The target was the S4 domain-containing protein YaaA from Leuconostoc, possibly represented here by only one domain. The binding site comprised a helix bearing aromatic and polar side chains, the loops on either side of it, and a nearby aspartate. The binder was a 124-residue nanobody (VHH), numbered sequentially rather than by an antibody scheme. Every structure and binding outcome described here was computed, not measured.

Target sequence: MTKNIKITTEYITLTQLLKEENIISSGGQAKYYLMDFPVLLNGETENRRGKKLYNHDEITVDGENYVISLADNADEMIAAAQEEKAERAAAAKKTVRNDRIKAQKAAVAKERKEARFAELRKKNGTRAGGFGRSNQGGRGTGPKGPSSWNSNR

Starting nanobody sequence: QVQLVESGGSLVQPGGSLRLSCAASGRTSSINAMGWFRQAPGKEREFVAAIVGRRGITNYADSAKGRFTLSRDNTKNTVYLQMNSLKPDDTAVYYCAASTRRSINTGLGNYDYWGQGTQVTVSS

Structure prediction before any mutation:
């Protein structure tokens, strides 16, 4: 006959159903079980162990029929879980923004430092316009990006 | 339609090892699972271990985990139960069972074919 599977989450996976119904003894067995014995999900063959099963889904396994149903308190539990997930996502986004601002400030500071060094090199080159001496300062280390030729020998 | 023949039951001392065999013959193409049950005097027959499908997923009773290992020959028509660290509580008649079901369910009613049993006695 048909067995109702009450869930308090938006979905359960096919692996979770197989475990809870004692068709397999551990989640790691699901891949190999489904390679041997695909199930029917809403009348169609399904063999993906991570397949999500939602309210009203019908599954046939080993001649037994299952219907997924939301438990009486499911709406409350799903809403609470969604609120918690949104709070975590907002906190993570704030952290990413703060990291981006910090990186931008570092990049601007680097540009200003490199511009200052370039100006100092122009002064030093004018005063030191001798016979091809390569350097007396700390070096040929202007911007380190690809457009900066920091050759050494 | 399917015949199951056990062998290997014996008298062994506590801490010893024993290997049981079960050979299936006849119309074996419909068999999806094979396993072992046991029955001690005055007790109900209880699940020990089963192997399901061609890829061989296994289930073990808590009393067997870590001590017993279920395996199959290349044809998958013969299963073996390697029993190590045997205890007096393991004394029982061991029955091979086979099922057309596609689960590692532990219930007696899920198994369609049974062997005659082989006696295992663990005693000093």
């Amino acid at each position: 006959m048909t067995k109702n599977i009450k869930i308090t989450t938006e979905y359960i996976t096919l692996t979770q159903l197989l475990k809870e119904e004692n068709i397999i003894s551990s989640g790691g067995q699901a891949k190999y079980y489904l390679m041997d014995f695909p199930v029917l999900l809403n009348g169609e063959t399904e063999n993906r162990r991570g397949k999500k099963l939602y309210n009203h889904d019908e599954i046939t396994v080993d001649g037994e029929n299952y219907v997924i149903s939301l438990a009486d308190n499911a709406d409350e539990m799903i809403a609470a879980a969604q609120e918690e997930k949104a709070e975590r996502a907002a906190a993570a986004k704030k952290t990413v923004r703060n990291d981006r601002i910090k990186a931008q400030k570092a990049a601007v500071a680097k540009e200003r430092k490199e511009a200052r060094f370039a100006e100092l090199r122009k002064k030093n080159g004018t005063r030191a316009g001798g016979f091809g001496r390569s350097n007396q300062g700390g070096r040929g280390t202007g911007p380190k990006g690809p457009s900066s030729w920091n050759s050494n020998r | 339609q399917v015949q199951l023949v056990e062998s290997g039951g014996s008298l062994v001392q506590p801490g010893g090892s024993l290997r049981l065999s079960c050979a299936a013959s006849g119309r074996t193409s419909s068999i999806n699972a094979m396993g072992w049950f046991r029955q001690a005097p005055g007790k109900e027959r209880e699940f020990v271990a089963a192997i399901v499908g061609r890829r061989g997923i296994t289930n073990y009773a808590d009393s067997a985990k870590g001590r017993f290992t279920l395996s199959r020959d290349n044809t998958k028509n013969t299963v073996y139960l390697q029993m190590n660290s045997l205890k007096p509580d393991d004394t029982a008649v061991y029955y091979c069972a086979a099922s057309t079901r596609r689960s590692i369910n532990t219930g007696l009613g899920n198994y369609d074919y049974w062997g005659q049993g082989t006696q295992v006695t663990v005693s000093s």

In the starting model, the binder's CDR2 lay along the target helix from Gln29 to Asp36 and reached Ser25 and Phe37. CDR3 met target Ile23, Ile24, Tyr33, Phe37 and Asp62, while CDR1 touched Phe37. Each variant was made from, and compared with, the best design up to that point, called the working design. Swaps always refer to binder residues.

The first variant, I57Q, replaced a CDR2 isoleucine that rested against target Gln29 and Tyr33. It ranked worse than the starting design. The complex could not be modelled with confidence, but a polar amide plausibly covered the tyrosine ring less well than a branched hydrocarbon.

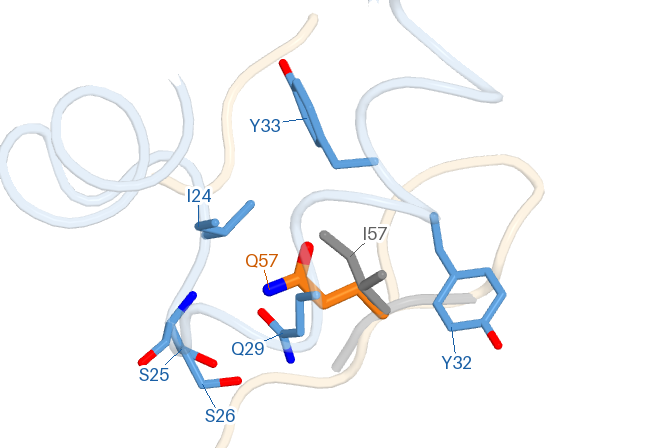
I57Q near target Gln29, Tyr32 and Tyr33, overlaid on the earlier pose, with the old side chain gray, the new one orange and target residues blue. The close-ups each come from a single predicted structure, whose polar contacts are dashed; some don't hold up in repeat predictions, and the text doesn't count them.

R54F/I57E/S103G altered Arg54, whose backbone hydrogen-bonded to target Asp36, along with Ile57 and Ser103, which lay against target Ile23. Predicted affinity was far lower, and no reliable binding geometry emerged. A charge at position 57 may have shared the drawback of glutamine, although the three effects could not be separated.

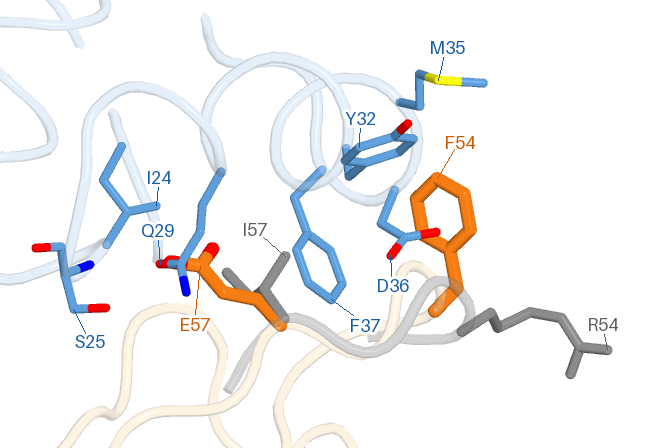
I57E and R54F overlaid on the earlier pose, near target Gln29, Tyr32, Asp36 and Phe37.

T58L changed a CDR2 threonine that made backbone hydrogen bonds to target Ser25 and Gln29. The swap was predicted to impair binding, and the binder's placement became uncertain. Leucine could in principle make the same bonds, so the β-branched threonine may have helped hold the backbone in an extended shape.

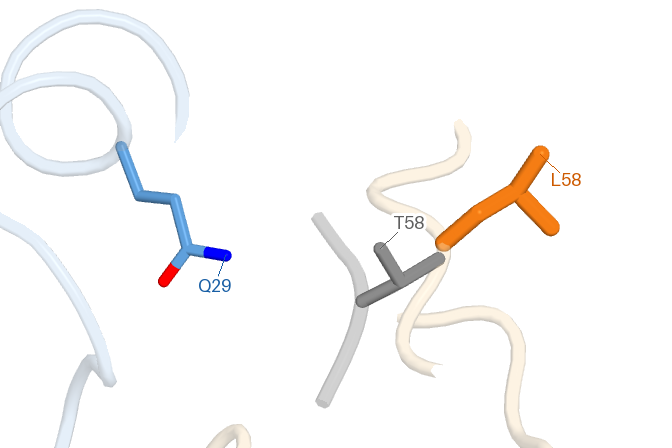
T58L beside target Gln29.

In S103V, the CDR3 serine adjoining target Ile23 became valine. The predicted effect was negative, with no dependable model of the complex. Despite its hydrophobic neighbor, this position may have preferred a polar side chain.

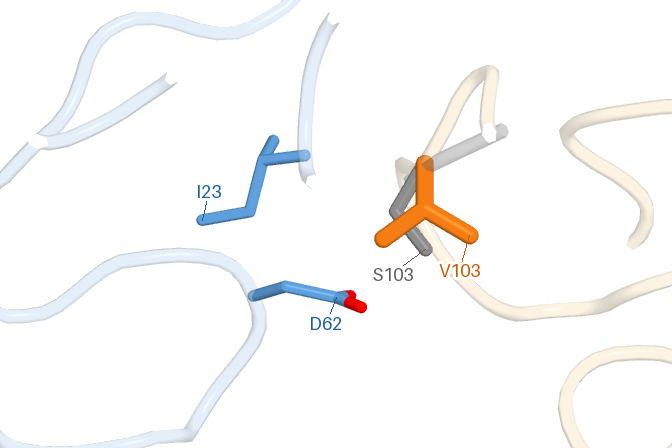
S103V with target Ile23 and Asp62.

M34V/R55Y/I104V touched all three CDRs. Met34 had no consistent target contact. Arg55 lay across target Tyr32, Met35 and Asp36, holding the last by a salt bridge and a backbone hydrogen bond. Ile104 paired backbone to backbone with target Ile23 and leaned on Ile24. The combination was predicted to improve binding and became the working design.

Tyr55 covered the same three residues without those polar bonds, while binder Arg54 took over the salt bridge to Asp36. Val104 kept its predecessor's contacts and added target Ser25, binder Ile57 reached target Tyr32, and Val34 made no steady contact. An aromatic ring may have suited the Tyr32 and Met35 surface, but no swap could be credited alone.

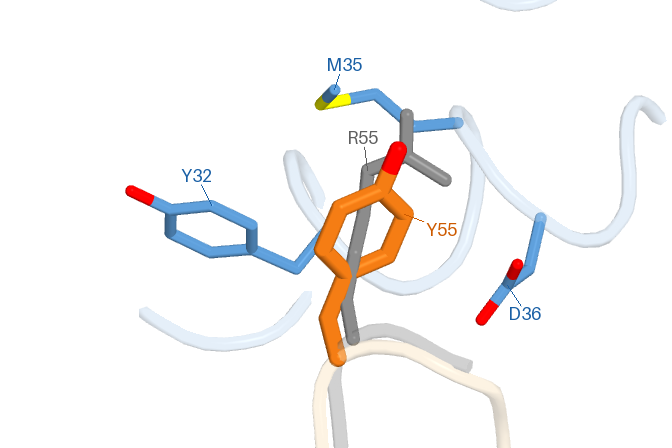
R55Y against target Tyr32, Met35 and Asp36.

G107P replaced a CDR3 glycine that had no lasting contact with the target. This swap was predicted to stabilize the complex and was carried forward. Proline made no steady contact either, but the binder moved. Its Ser103 gained hydrogen bonds to the backbone of target Asn22 and Ile23, and its Val52 settled against Phe37. Arg54 lay less closely against Asp36, and Thr58 lost its bond to Ser25. Proline restricts backbone rotation, so it may have held CDR3 in a favorable shape.

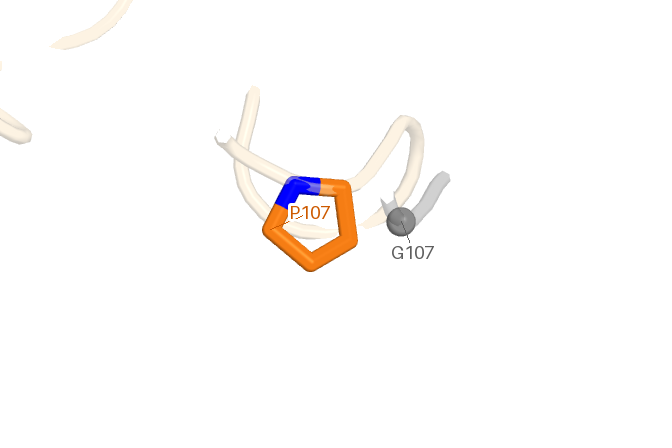
G107P, with no target residue close enough to be drawn.

Y55V shortened the residue spanning target Tyr32, Met35 and Asp36, whose backbone was by then hydrogen-bonded to Asp36 again. The variant ranked far worse. Valine kept all these partners, but the binder slid, gaining a bond from Asn105 to target Ser25 and losing contacts with Gln29, Tyr33 and, through Val104, Ser25. Valine probably filled too little of the space that tyrosine or arginine had occupied.

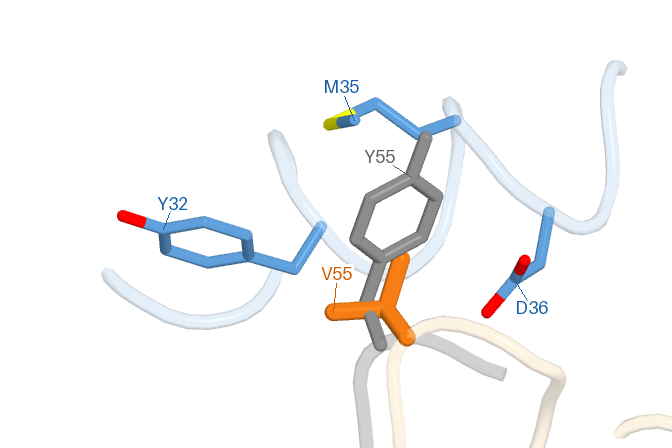
Y55V against target Tyr32, Met35 and Asp36.

N105Y replaced a CDR3 asparagine that hydrogen-bonded to both the side chain and the backbone of target Asn22. Predicted affinity was lower. Tyrosine only grazed Asn22, and binder Ser103 lost its bond to Ile23, although Thr58 regained its bond to Ser25. The small amide apparently fitted a polar network that the large ring could not join.

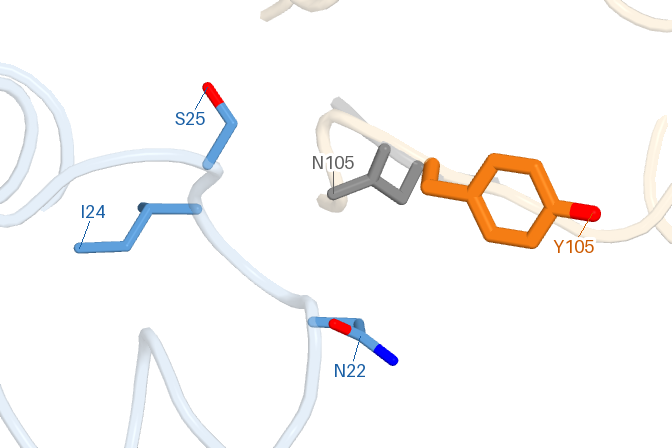
N105Y near target Asn22, Ile24 and Ser25.

S29D placed a negative charge at a CDR1 position with no regular target partner. The ranking was essentially unchanged, and the working design was retained. The binder moved somewhat, but aspartate also found no partner, consistent with a position outside the interface.

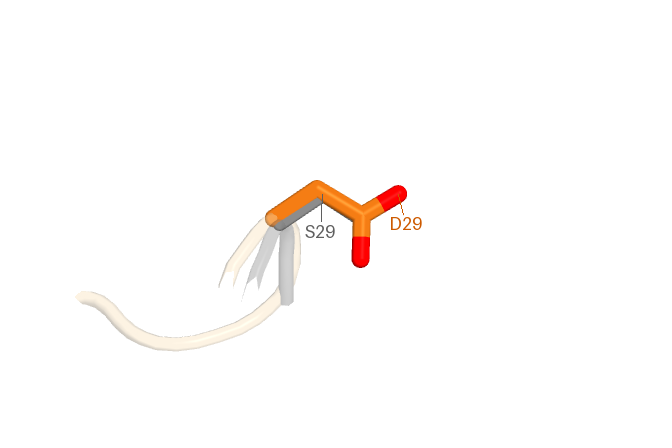
S29D, with no target residue within drawing range.

G53L added a side chain to a CDR2 glycine that just brushed target Asp36 and Phe37. It was predicted to destabilize the complex severely, and no trustworthy pose was obtained. Leucine may have crowded the target, or the loop may have needed backbone angles most accessible to glycine.

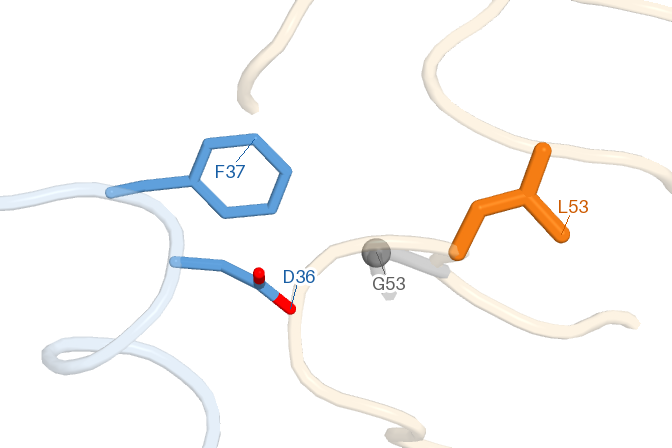
G53L overlaid on the earlier pose, beside target Asp36 and Phe37.

R102Q changed a CDR3 arginine that rested against target Tyr33, Phe37 and Asp62 and made backbone hydrogen bonds to Tyr33 and Asp62. The predicted effect was neutral, and the swap was not kept. Glutamine preserved these contacts and added a bond to the Asp62 backbone, while binder Asn105 lost its bond to the Asn22 side chain. Backbone bonding and surface coverage seemed to matter more here than charge.

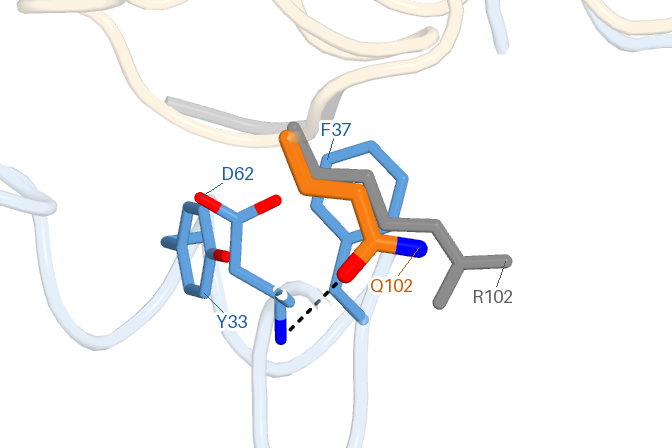
R102Q with target Tyr33, Phe37 and Asp62, the old binder overlaid on the new pose.

The neighboring Arg101 formed a salt bridge with target Asp62, and R101K exchanged it for lysine. This variant ranked about level with the working design and was not adopted. Lysine made only glancing contact with target Asp62 and Glu64. The salt bridge may have contributed little, or a positive charge near the two acids may have sufficed.

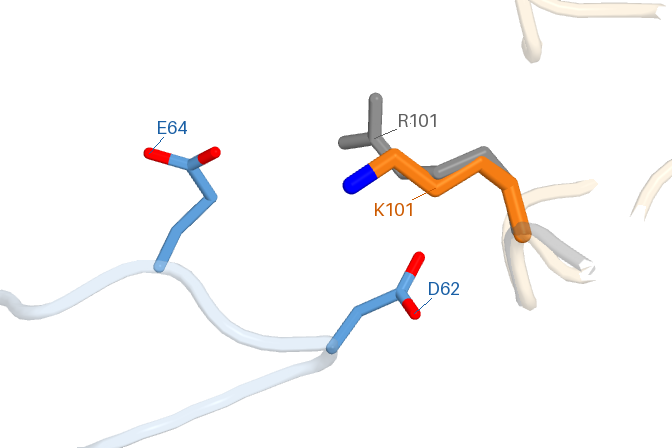
R101K near target Asp62 and Glu64.

V104W enlarged the residue that paired with the backbone of target Ile23 and sat against Ile24 and Ser25. Predicted affinity fell sharply. Tryptophan touched Ile24 and Asn22 and bonded to the Asn22 backbone, but the pairing with Ile23 disappeared. Binder Ser103 and Asn105 also lost bonds to this loop, although Asn59 gained one to Ser25. The indole was probably too bulky to let the two backbones meet.

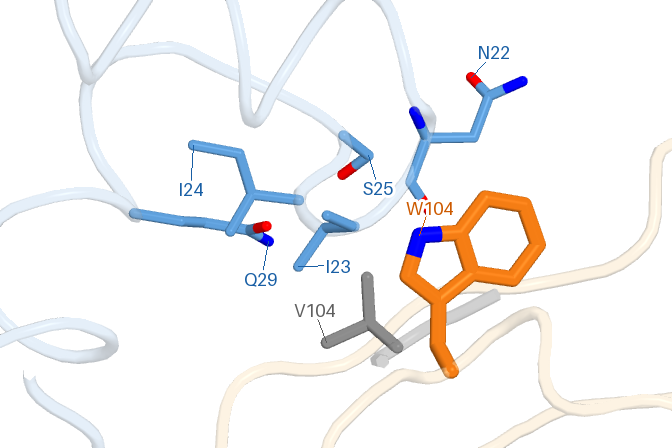
V104W beside the target loop from Asn22 to Ser25, and Gln29.

R54H/Y55F/R101Y replaced the arginines salt-bridged to target Asp36 and Asp62, together with the tyrosine covering Tyr32, Met35 and Asp36. The predicted effect was strongly negative. The binder took up a different pose, in which none of the new residues held a steady contact. Removing both positive charges may have weakened attraction to the acidic site, but loss of the tyrosine hydroxyl could also have contributed.

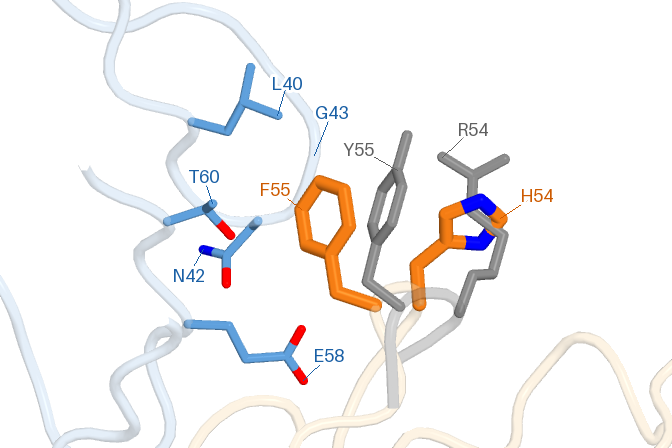
Y55F and R54H with target Leu40, Asn42, Gly43, Glu58 and Thr60, the old binder overlaid on the new pose.

S103N changed the serine that touched target Ile23 and hydrogen-bonded to the Asn22 and Ile23 backbone. Predicted affinity scarcely changed, so serine stayed. Asparagine kept the Ile23 contact without those bonds. Elsewhere, contacts gained with target Ser25, Asp36 and Asp62 may have offset others lost with Gln29, Tyr33 and Phe37. Together with the earlier valine result, this suggested a preference for a small polar residue.

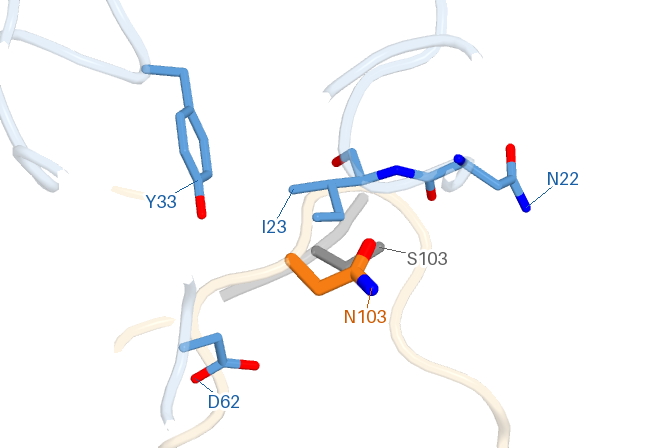
S103N with target Asn22, Ile23, Tyr33 and Asp62.

V52R/R54G/T58R altered three CDR2 residues, which respectively touched target Phe37, held Asp36 and bonded to Gln29. The set was predicted to impair binding greatly, and the model gave no credible placement. It put a charge at a hydrophobic contact, removed a salt-bridging side chain and replaced Thr58, any of which could have been responsible.

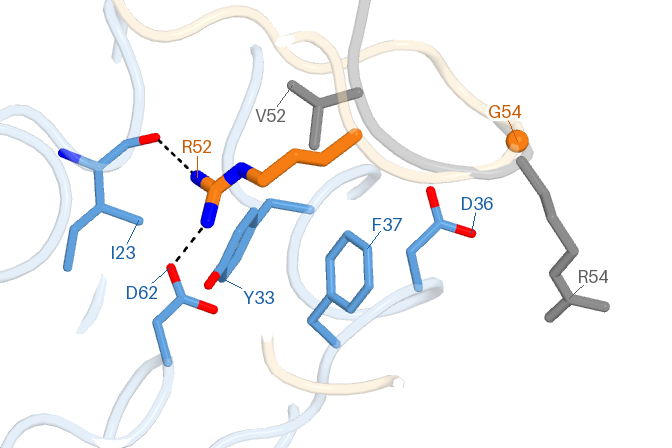
V52R and R54G near target Tyr33, Asp36 and Phe37.

Y55R/R102P/V104I restored the starting residues at position 55, on the target helix, and position 104, at the Ile23 loop. It also introduced proline where Arg102 made backbone bonds to target Tyr33 and Asp62. The variant ranked far worse, and its contacts could not be reliably assigned. Proline lacks a backbone NH and was a plausible culprit, although the reversions may also have undone earlier gains.

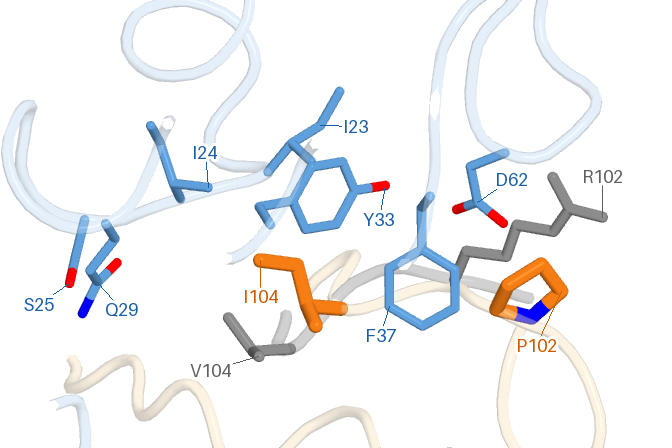
V104I and R102P near target Ile23, Ile24, Tyr33, Phe37 and Asp62.

V52L lengthened the CDR2 side chain resting on target Phe37. Predicted affinity was higher, and the swap entered the working design. Leucine reached both Tyr33 and Phe37. As the binder adjusted, its Asn59 and Asn105 gained hydrogen bonds to target Ser25 and Arg54 drew closer to Asp36, while Val104 lost touch with Ser25. The extra carbon probably filled space beside the two rings.

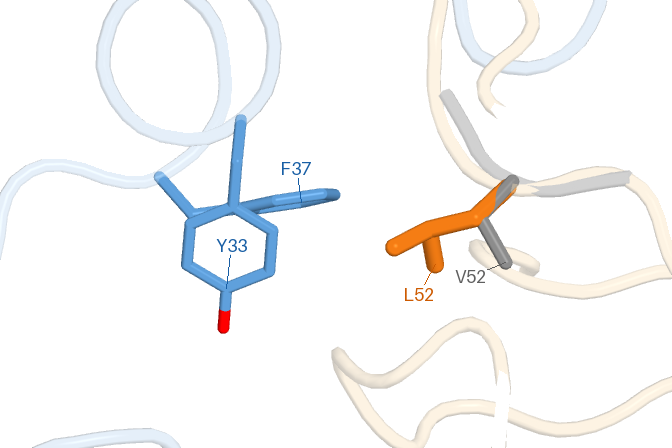
V52L with target Tyr33 and Phe37, the old binder overlaid on the new pose.

The best design overall carried M34V/V52L/R55Y/I104V/G107P. It ranked far better than the starting nanobody, and its interface was predicted with confidence. In this model, Trp149 in the target's C-terminal tail also lay against binder Val34 and framework residues Ala24, Asn77 and Val79, and target Asn150 touched Arg54. No variant isolated the contribution of these tail contacts.

Final nanobody sequence: QVQLVESGGSLVQPGGSLRLSCAASGRTSSINAVGWFRQAPGKEREFVAAILGRYGITNYADSAKGRFTLSRDNTKNTVYLQMNSLKPDDTAVYYCAASTRRSVNTPLGNYDYWGQGTQVTVSS

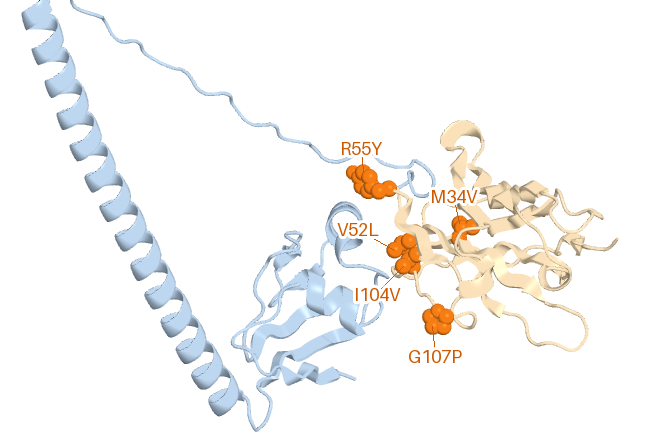
The whole final complex, with the target pale blue, the binder pale orange and side chains that differ from the start shown as orange spheres.

Along the target helix, the predictions favored hydrophobic coverage by CDR2: leucine at binder position 52 against Tyr33 and Phe37, isoleucine at 57 against Gln29, Tyr32 and Tyr33, and a large residue such as tyrosine at 55 over Tyr32 and Met35. They also favored retaining Gly53 and Thr58. Arg54 beside target Asp36 appeared useful, although it was never swapped alone.

At the target loop from Asn22 to Ser25, the predictions favored close hydrogen bonding by CDR3, with a small polar residue at 103, a compact aliphatic one at 104 and asparagine at 105, supported by proline at 107. Near target Asp62, lysine served about as well as arginine at 101, as did glutamine at 102. The changes to avoid, by these predictions, were added bulk at 53, 104 or 105, valine at 55 or 103, a polar residue at 57, leucine at 58 and, more tentatively, proline at 102 or the loss of both salt-bridging arginines.